# Design review: a minibinder for a bacterial DUF2267 domain-containing protein

Target sequence: MPVPVEYQRASDDFYRYLIDARDTAGLWSTHVTYTMTQGVFQTFRRRLSTEDAIAFANVLPICLKALFVTDWNTNEPQKPFETREEMTKEVKSLRREHNFSTETAIRDVATVLRRYVDEEAFDRVLAQLPDGAFDFWEV

Starting binder sequence: SRKLYILKRRFKSLKDHPAYLRKRYKDLKYSELVKRLFKEIEEAIAEIDKLVKIEDVEGTEIVLDQAADKQAALWFQLIKEKKAEEAQ

Computed backbone of the complex, before any changes:
Amino acid sequence: MPVPVEYQRASDDFYRYLIDARDTAGLWSTHVTYTMTQGVFQTFRRRLSTEDAIAFANVLPICLKALFVTDWNTNEPQKPFETREEMTKEVKSLRREHNFSTETAIRDVATVLRRYVDEEAFDRVLAQLPDGAFDFWEV
Amino acid sequence: SRKLYILKRRFKSLKDHPAYLRKRYKDLKYSELVKRLFKEIEEAIAEIDKLVKIEDVEGTEIVLDQAADKQAALWFQLIKEKKAEEAQ
């Protein structure tokens, strides 16, 4: 029995995302781009309830959905949405040994991610999330 | 070209990375593997500098991708060796 197409192509689609994000951000490798994407996801996730985070994850491609939930500590206190500058500092502070995220990390991840989702579905889920969620992904 | 522009941005972000790692891990006694990886990456950066100046797009991409792979290997090796030293 064949697996659904999105699962069959999941790793190739993830690599295409990583190359696209690497080139958009001007990073030297997909390894550091992976870390930047994870930092943006962790920063965004901290502003959501578990229920809201799952609703958002459901519009992501398979491997990005997996990355979004990786290393999730649901016991951490929820944070309010802040300015992009403040949240970018948070992105840059995560995984200190591996983090070379740029000052434009949130914008660059948002720009590229929107090319790999159903953008109408993406905007609809963001509109149902707390204030600040839509603006977080605005490019 | 647009490809050369993208490669130049990637190179700019890589160029100072060996110095950053030397500073970050200045107290670590480097293994021969770490010393070799640093040397190879620094040599690759010098080569990329030349290739960019003559606008050799294909050559730049090849050397840059190889240097990026070696930088990833160096990065993980430094973390591994730091952890081993701290465990003593």

All complexes were computer models, and all binding outcomes were predicted from them rather than measured.

## Trial 1: p.Arg10Asp

With p.Arg10Asp in place, the binder was predicted to fall far short of the starting baseline. In binder helix 1, Arg10 had lain against target Arg22, Leu27 and Trp28 and hydrogen-bonded to the Trp28 backbone. Aspartate would have removed the like-charge pairing with target Arg22, yet no reliable binding mode emerged. Arginine's reach and hydrogen bonding probably outweighed that repulsion.

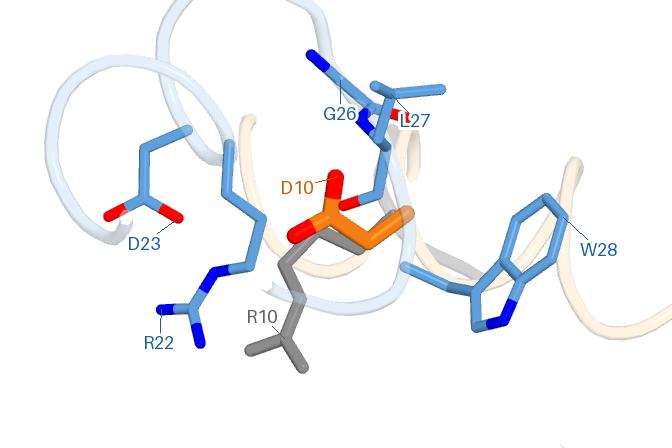
p.Arg10Asp overlaid on the baseline pose, with the old side chain gray, the new one orange, and target Arg22, Asp23, Gly26, Leu27 and Trp28 blue. Here and below, any dashes link polar atoms that lie close in one sampled model; some don't hold up in repeat predictions, and the text doesn't count them.

## Trial 2: p.Tyr20Leu + p.Ala68Tyr + p.Ala72Gln

With p.Tyr20Leu + p.Ala68Tyr + p.Ala72Gln, the modelled binder held the target less firmly. Binder Tyr20 had touched target Phe100, while Ala68 and Ala72 in helix 3 had met target Trp28 and His31, respectively. The variant could not be placed with confidence, so crowding at the former alanines remained only a possibility.

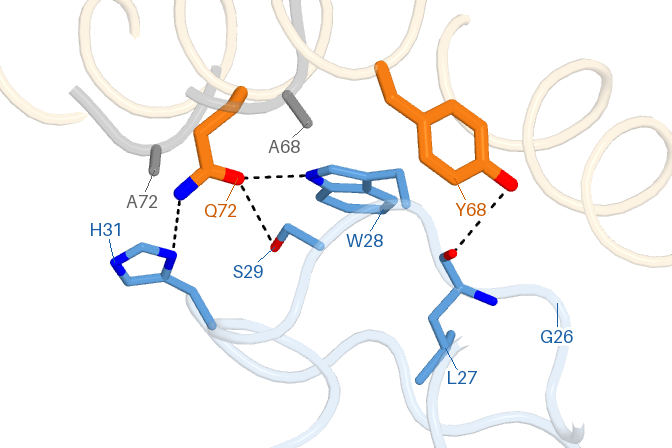
p.Ala72Gln and p.Ala68Tyr beside target Trp28, Ser29 and His31.

## Trial 3: p.Arg9Glu + p.Tyr25Arg + p.Ala68Gln + p.Phe76Met

Predicted engagement of the target by the p.Arg9Glu + p.Tyr25Arg + p.Ala68Gln + p.Phe76Met variant waned sharply. Binder Arg9 had hydrogen-bonded to the target backbone at Thr24, a donor role that a glutamate side chain cannot fill. Binder Ala68 had adjoined target Trp28, whereas Tyr25 and Phe76 had made little target contact. No dependable pose remained to separate the effects.

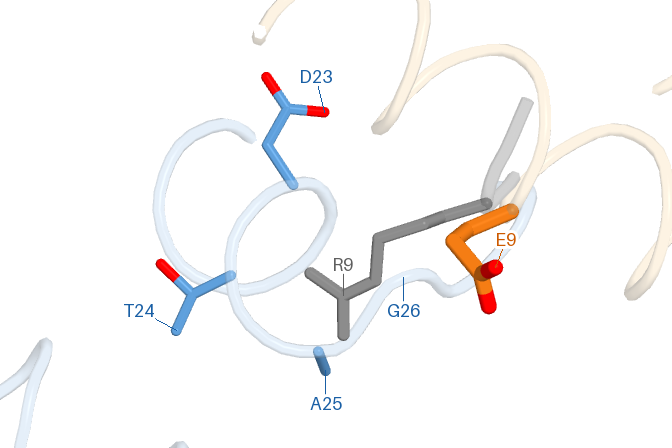
p.Arg9Glu superimposed on the baseline pose near target Asp23 through Gly26.

## Trial 4: p.Ile6Leu + p.His17Tyr + p.Asp65Leu

With p.Ile6Leu + p.His17Tyr + p.Asp65Leu in place, the binder was predicted to underperform the baseline by a wide margin. Binder Ile6 had rested on target Asp23, His17 had contacted target Trp28 and Phe100, and Asp65 had grazed target Arg22. The variant's placement was uncertain, leaving the cause unresolved.

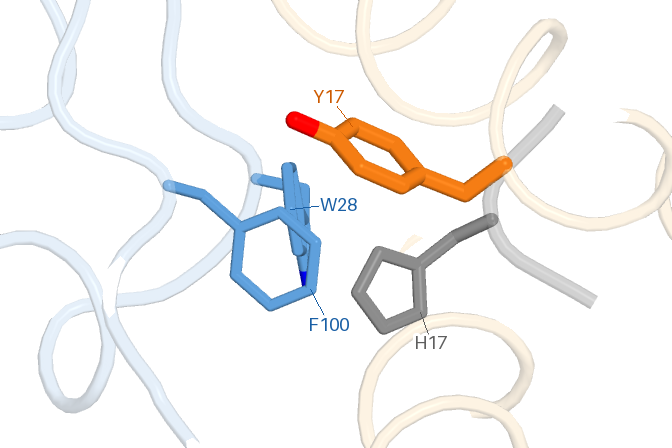
p.His17Tyr with target Trp28 and Phe100.

## Trial 5: p.Arg10Lys + p.Tyr20Leu + p.Ile79Val

With p.Arg10Lys + p.Tyr20Leu + p.Ile79Val, the binder was computed to hold the target far less firmly, and no convincing complex formed. Lysine kept the charge of binder Arg10 but lacked its flat guanidinium group. The other substitutions shrank side chains that had met target Phe100, Glu97 and His98, so several modest losses may have accumulated.

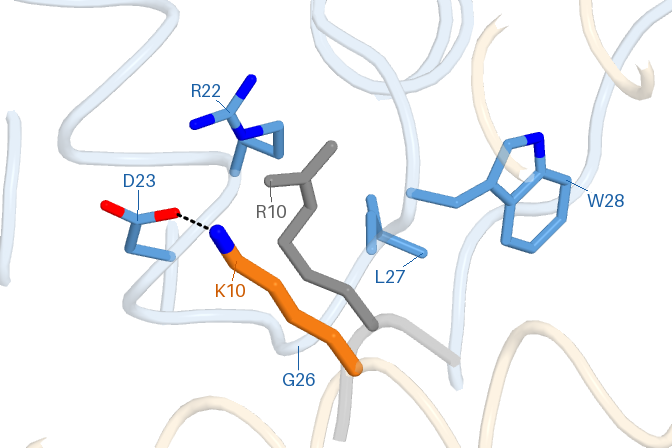
p.Arg10Lys near target Arg22, Leu27 and Trp28.

## Trial 6: p.Val34Pro + p.Glu42Asp + p.Phe76Met

Modelled engagement by the p.Val34Pro + p.Glu42Asp + p.Phe76Met variant persisted essentially unchanged, and the baseline was retained. Binder positions 34 and 42, in helix 2, made no lasting target contact, and Met76 gave up only a marginal one with target His98. Binder Ser13 lost its hydrogen bonds to the target backbone and Gln71 its packing against target Trp28, without evident net cost.

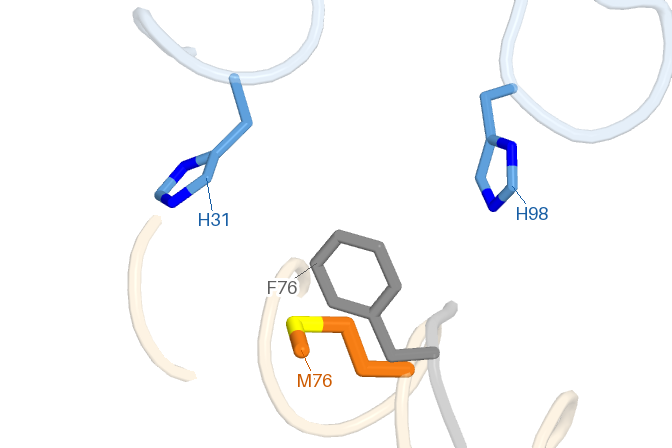
p.Phe76Met with target His31 and His98.

## Trial 7: p.Arg2Leu + p.Ser13Gln

With p.Arg2Leu + p.Ser13Gln in place, the binder underperformed the baseline in the predictions. Binder position 2 stayed off the interface. Binder Ser13 had hydrogen-bonded to the backbone of target Gly26 and Trp28, whereas Gln13 merely leaned on Trp28. The longer side chain may have been poorly placed to bond in this setting.

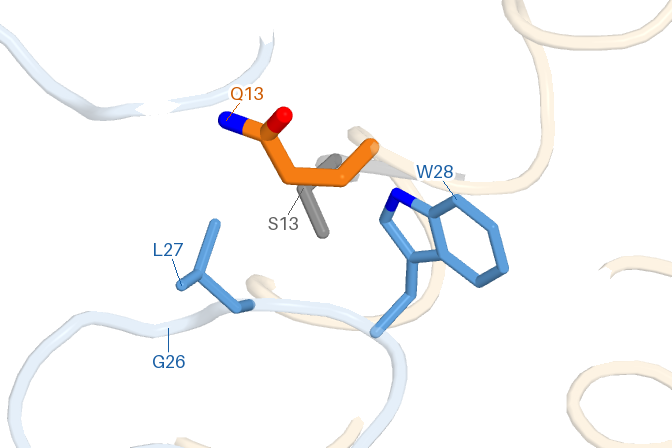
p.Ser13Gln beside target Gly26, Leu27 and Trp28.

## Trial 8: p.Arg2Leu + p.Ser13Gln + p.Asp65Asn + p.Gln71Leu

Predicted engagement by the p.Arg2Leu + p.Ser13Gln + p.Asp65Asn + p.Gln71Leu variant intensified, and it became the baseline. Binder Leu71 gave up glutamine's hydrogen bond to target Trp28 but offered the indole a nonpolar surface, while Asn65 still only brushed target Arg22. Binder Gln13 now reached target Leu27 and bonded to the Trp28 backbone.

Elsewhere, binder His17 gained a hydrogen bond to target Trp28, and Arg24 formed a salt bridge with target Glu97, which binder Trp75 released. Comparison with trial 7 credited the substitutions at 65 and 71 jointly, without distinguishing them.

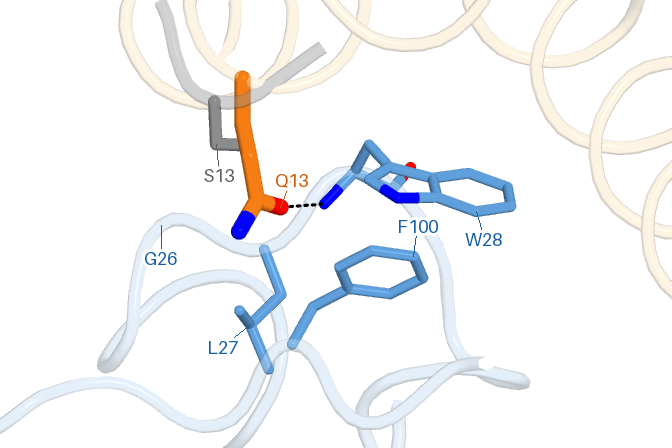
p.Ser13Gln among target Gly26, Leu27, Trp28 and Phe100.

## Trial 9: p.Ile6His + p.Arg9Ala + p.Arg10Tyr + p.Arg24Leu

With p.Ile6His + p.Arg9Ala + p.Arg10Tyr + p.Arg24Leu in place, the binder was predicted to trail far behind the baseline, with no trustworthy pose. Binder Arg9 and Arg10 had bonded to the target backbone at Thr24, Ala25 and Trp28, Arg24 had paired with target Glu97, and Ile6 had touched target Asp23. Removing so much polar anchoring plausibly unseated helix 1.

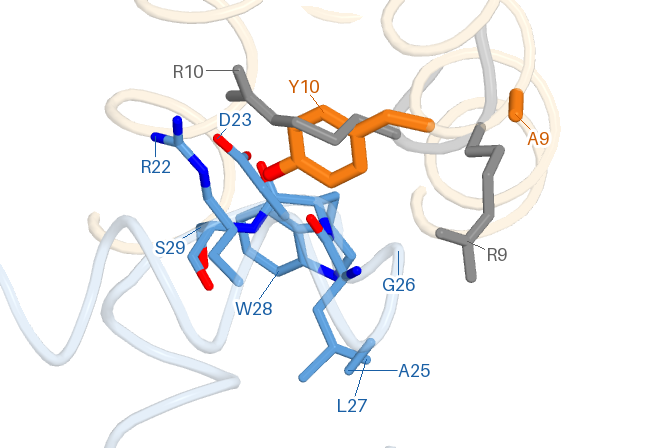
p.Arg10Tyr and p.Arg9Ala laid onto the baseline pose near target Arg22, Ala25, Gly26 and Trp28.

## Trial 10: p.Leu14Val + p.Tyr25Glu + p.Asn65Gln + p.Ala72Ser

With p.Leu14Val + p.Tyr25Glu + p.Asn65Gln + p.Ala72Ser, the modelled binder held the target much less firmly and lacked a well-defined position. Binder Leu14 and Ala72 had both contacted target Trp28, and Tyr25 had hydrogen-bonded to target Glu97 and His98 in this baseline. Reduced nonpolar packing or an acid facing Glu97 could have contributed.

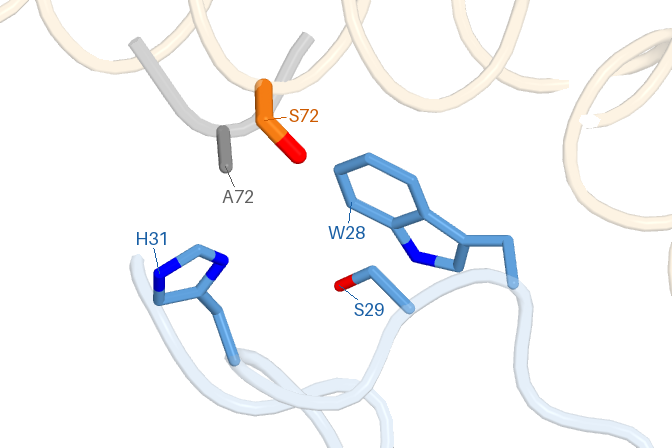
p.Ala72Ser near target Trp28, Ser29 and His31.

## Trial 11: p.Ala68Phe + p.Phe76Ala

Computed engagement by the p.Ala68Phe + p.Phe76Ala variant waned steeply, leaving no credible binding mode. Binder position 68 acquired a ring where a methyl group had already reached target Trp28, and position 76 lost the ring that had met target His31. Crowding and lost packing were both plausible causes.

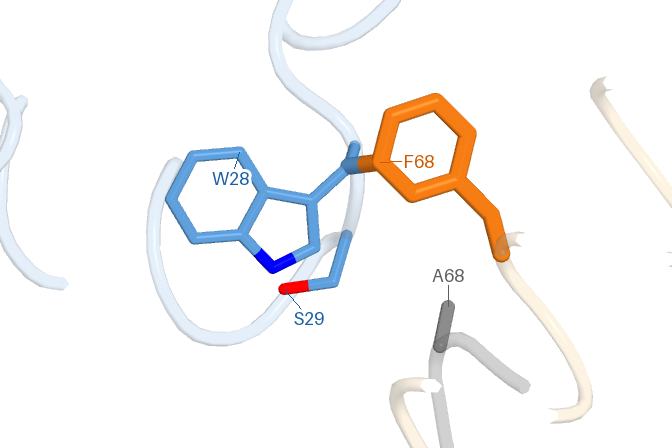
p.Ala68Phe beside target Trp28 and Ser29.

## Trial 12: p.His17Phe

With p.His17Phe in place, the binder was predicted to outperform the baseline, and the substitution was carried forward. Binder Phe17 kept histidine's contacts with target Trp28 and Phe100 but lost the hydrogen bond to Trp28. A more hydrophobic ring against these aromatic residues apparently more than compensated in this background.

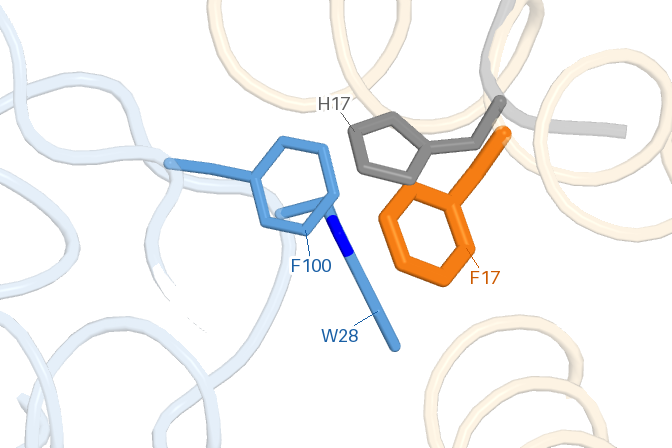
p.His17Phe with target Trp28 and Phe100.

## Trial 13: p.Pro18Phe + p.Ala72Tyr + p.Phe76Met

With p.Pro18Phe + p.Ala72Tyr + p.Phe76Met, the modelled binder held the target more firmly, and all three substitutions entered the baseline. Binder Tyr72 met target Trp28 and His31 as alanine had, but with a broader surface to offer. Binder Met76 no longer reached His31, and Arg9 lost its contacts with target Thr24 and Gly26. Binder Phe18 stayed clear of the target, although replacing proline might have steadied helix 1. No single substitution could be credited.

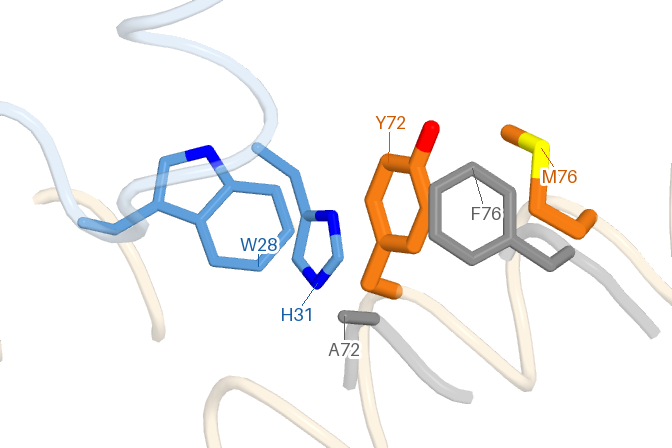
p.Ala72Tyr and p.Phe76Met near target Trp28 and His31.

## Trial 14: p.Gln13Ser + p.Phe17His

Predicted engagement by the p.Gln13Ser + p.Phe17His variant intensified, making this return to two starting residues the baseline. Binder Ser13 kept the hydrogen bond to the target Trp28 backbone but no longer touched Phe100. Binder His17 recovered its own bond to Trp28, and Arg9 regained target Thr24 and Gly26. Given trial 12, either serine drove the gain or the preference at binder position 17 depended on its neighbours.

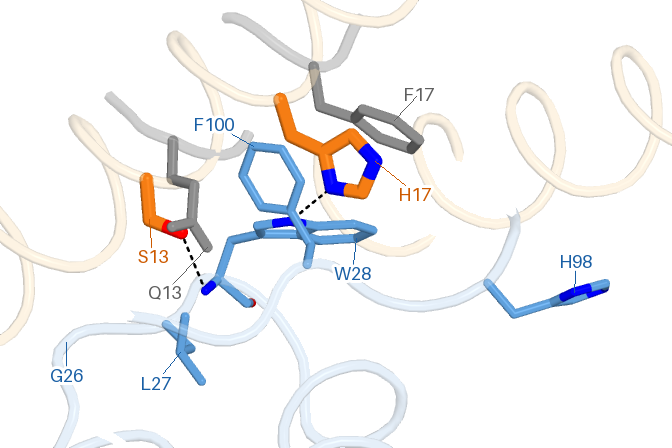
p.Gln13Ser and p.Phe17His among target Leu27, Trp28, His98 and Phe100.

## Trial 15: p.Arg9Thr + p.Ile79Arg

With p.Arg9Thr + p.Ile79Arg in place, the binder was computed to underperform the baseline. Binder Thr9 still touched target Gly26 but lost arginine's hydrogen bonds to the backbone of Asp23, Thr24 and Ala25. Binder Arg79 added a salt bridge to target Glu97 and a hydrogen bond to His98, while binder Trp75 lost its bond to the Glu97 backbone. The new polar contacts seemingly did not repay the losses.

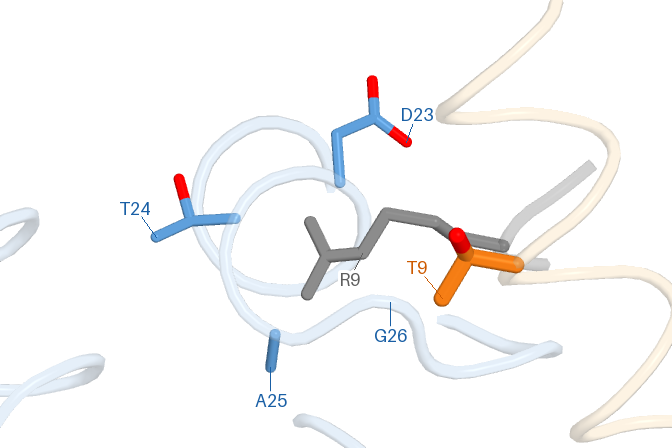
p.Arg9Thr beside target Asp23, Thr24, Ala25 and Gly26.

## Trial 16: p.His17Ile + p.Tyr25Asn

With p.His17Ile + p.Tyr25Asn, the binder was predicted to hold the target far less firmly. Binder Ile17 preserved packing against target Trp28 and Phe100, but without an aromatic ring or a side-chain hydrogen bond. The shorter binder Asn25 lost tyrosine's bond to target Glu97. Either change could have mattered, despite extra packing by binder Trp75.

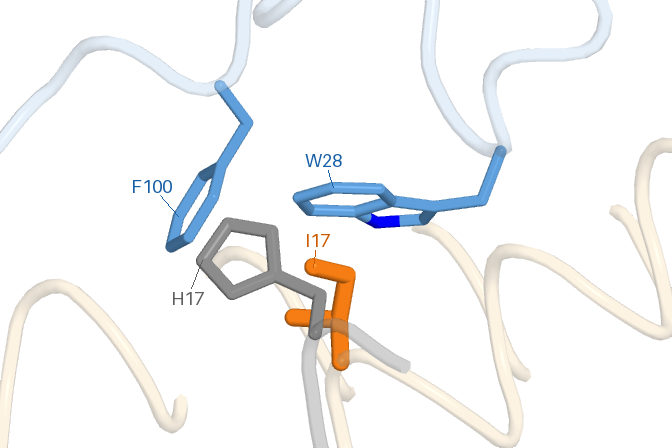
p.His17Ile with target Trp28 and Phe100.

## Trial 17: p.Arg9Tyr + p.Arg10Ala + p.Leu71Ala

Modelled engagement by the p.Arg9Tyr + p.Arg10Ala + p.Leu71Ala variant waned greatly, and no reliable complex was found. The binder lost both arginines that had bonded to the target backbone between Asp23 and Trp28, along with leucine's bulk against Trp28. Polar anchoring and nonpolar packing probably suffered together.

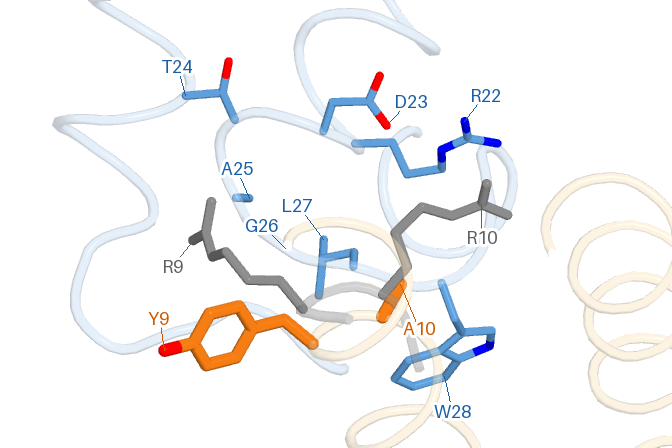
p.Arg10Ala and p.Arg9Tyr along target Arg22 through Trp28.

## Trial 18: p.Leu14Val + p.Ala68Val + p.Met76Leu

With p.Leu14Val + p.Ala68Val + p.Met76Leu in place, the binder was predicted to fall below the baseline. Both valines still contacted target Trp28, but binder Leu76 only skimmed target His98, where methionine had packed. Binder Arg9 lost its bond to target Ala25, and Arg10 its contact with target Leu27. The β-branched valines, less suited to helices, may have shifted the fit.

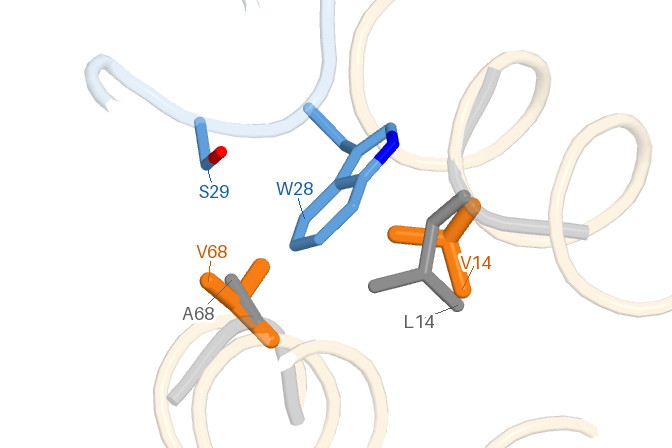
p.Ala68Val and p.Leu14Val near target Trp28 and Ser29.

## Trial 19: p.Arg9Tyr + p.Arg24Lys + p.Leu71Tyr

With p.Arg9Tyr + p.Arg24Lys + p.Leu71Tyr, the modelled binder held the target much less firmly. Binder Lys24 maintained the salt bridge to target Glu97, and Tyr71 still lay against target Trp28. However, binder Tyr9 made none of arginine's bonds to the target backbone, and Ser13 lost its bond to target Trp28. Poorer backbone recognition was a likely contributor.

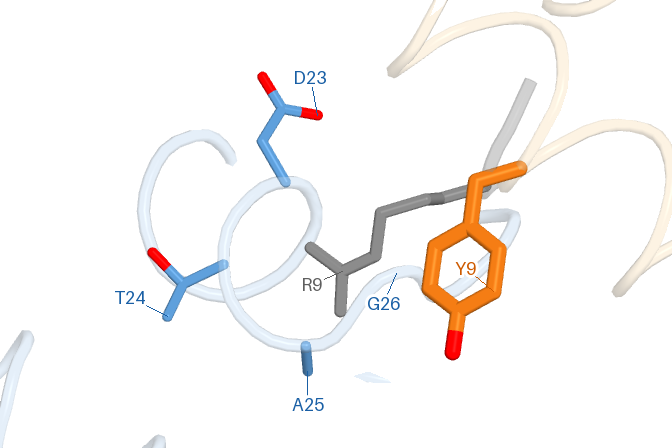
p.Arg9Tyr beside target Asp23 through Gly26.

## The resulting design

The trial 14 design was the best overall and was predicted to bind far better than the start. It carried p.Arg2Leu + p.Pro18Phe + p.Asp65Asn + p.Gln71Leu + p.Ala72Tyr + p.Phe76Met.

Final binder sequence: SLKLYILKRRFKSLKDHFAYLRKRYKDLKYSELVKRLFKEIEEAIAEIDKLVKIEDVEGTEIVLNQAADKLYALWMQLIKEKKAEEAQ

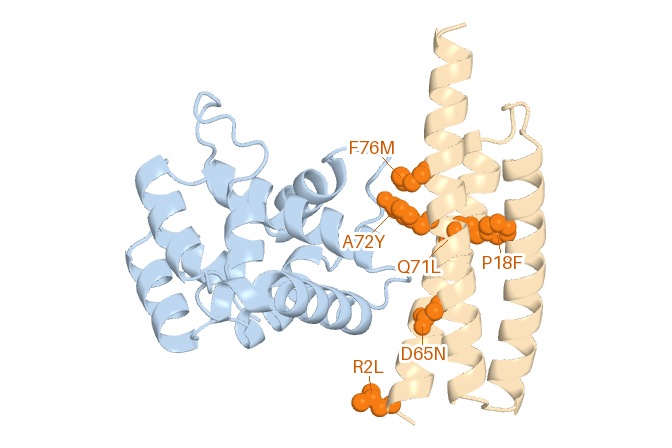
The whole final complex, with the target pale blue, the binder pale orange and side chains that differ from the start as orange spheres.

## What the predictions favored

The predictions favored surrounding target Trp28 with binder helices 1 and 3, using leucines at 14 and 71, a small alanine at 68, and aromatic Tyr72 and Trp75. Binder position 17 suited histidine or phenylalanine against target Trp28 and Phe100, depending on context.

They also favored hydrogen bonds to the target backbone between Asp23 and Trp28, supplied by long arginines at binder positions 9 and 10 and a compact serine at 13. Around target Glu97 and His98, the preferred binder offered a positive charge at 24, a hydrogen-bonding tyrosine at 25, and packing from Trp75, Met76 and Ile79.

The clearest change to avoid was aspartate at binder position 10, despite the nearby target Arg22. Every variant that replaced binder Arg9 or Arg10, enlarged Ala68, shortened Leu14, or removed Tyr20 or Tyr25 was also predicted to bind less well, although those further warnings rested on combined substitutions.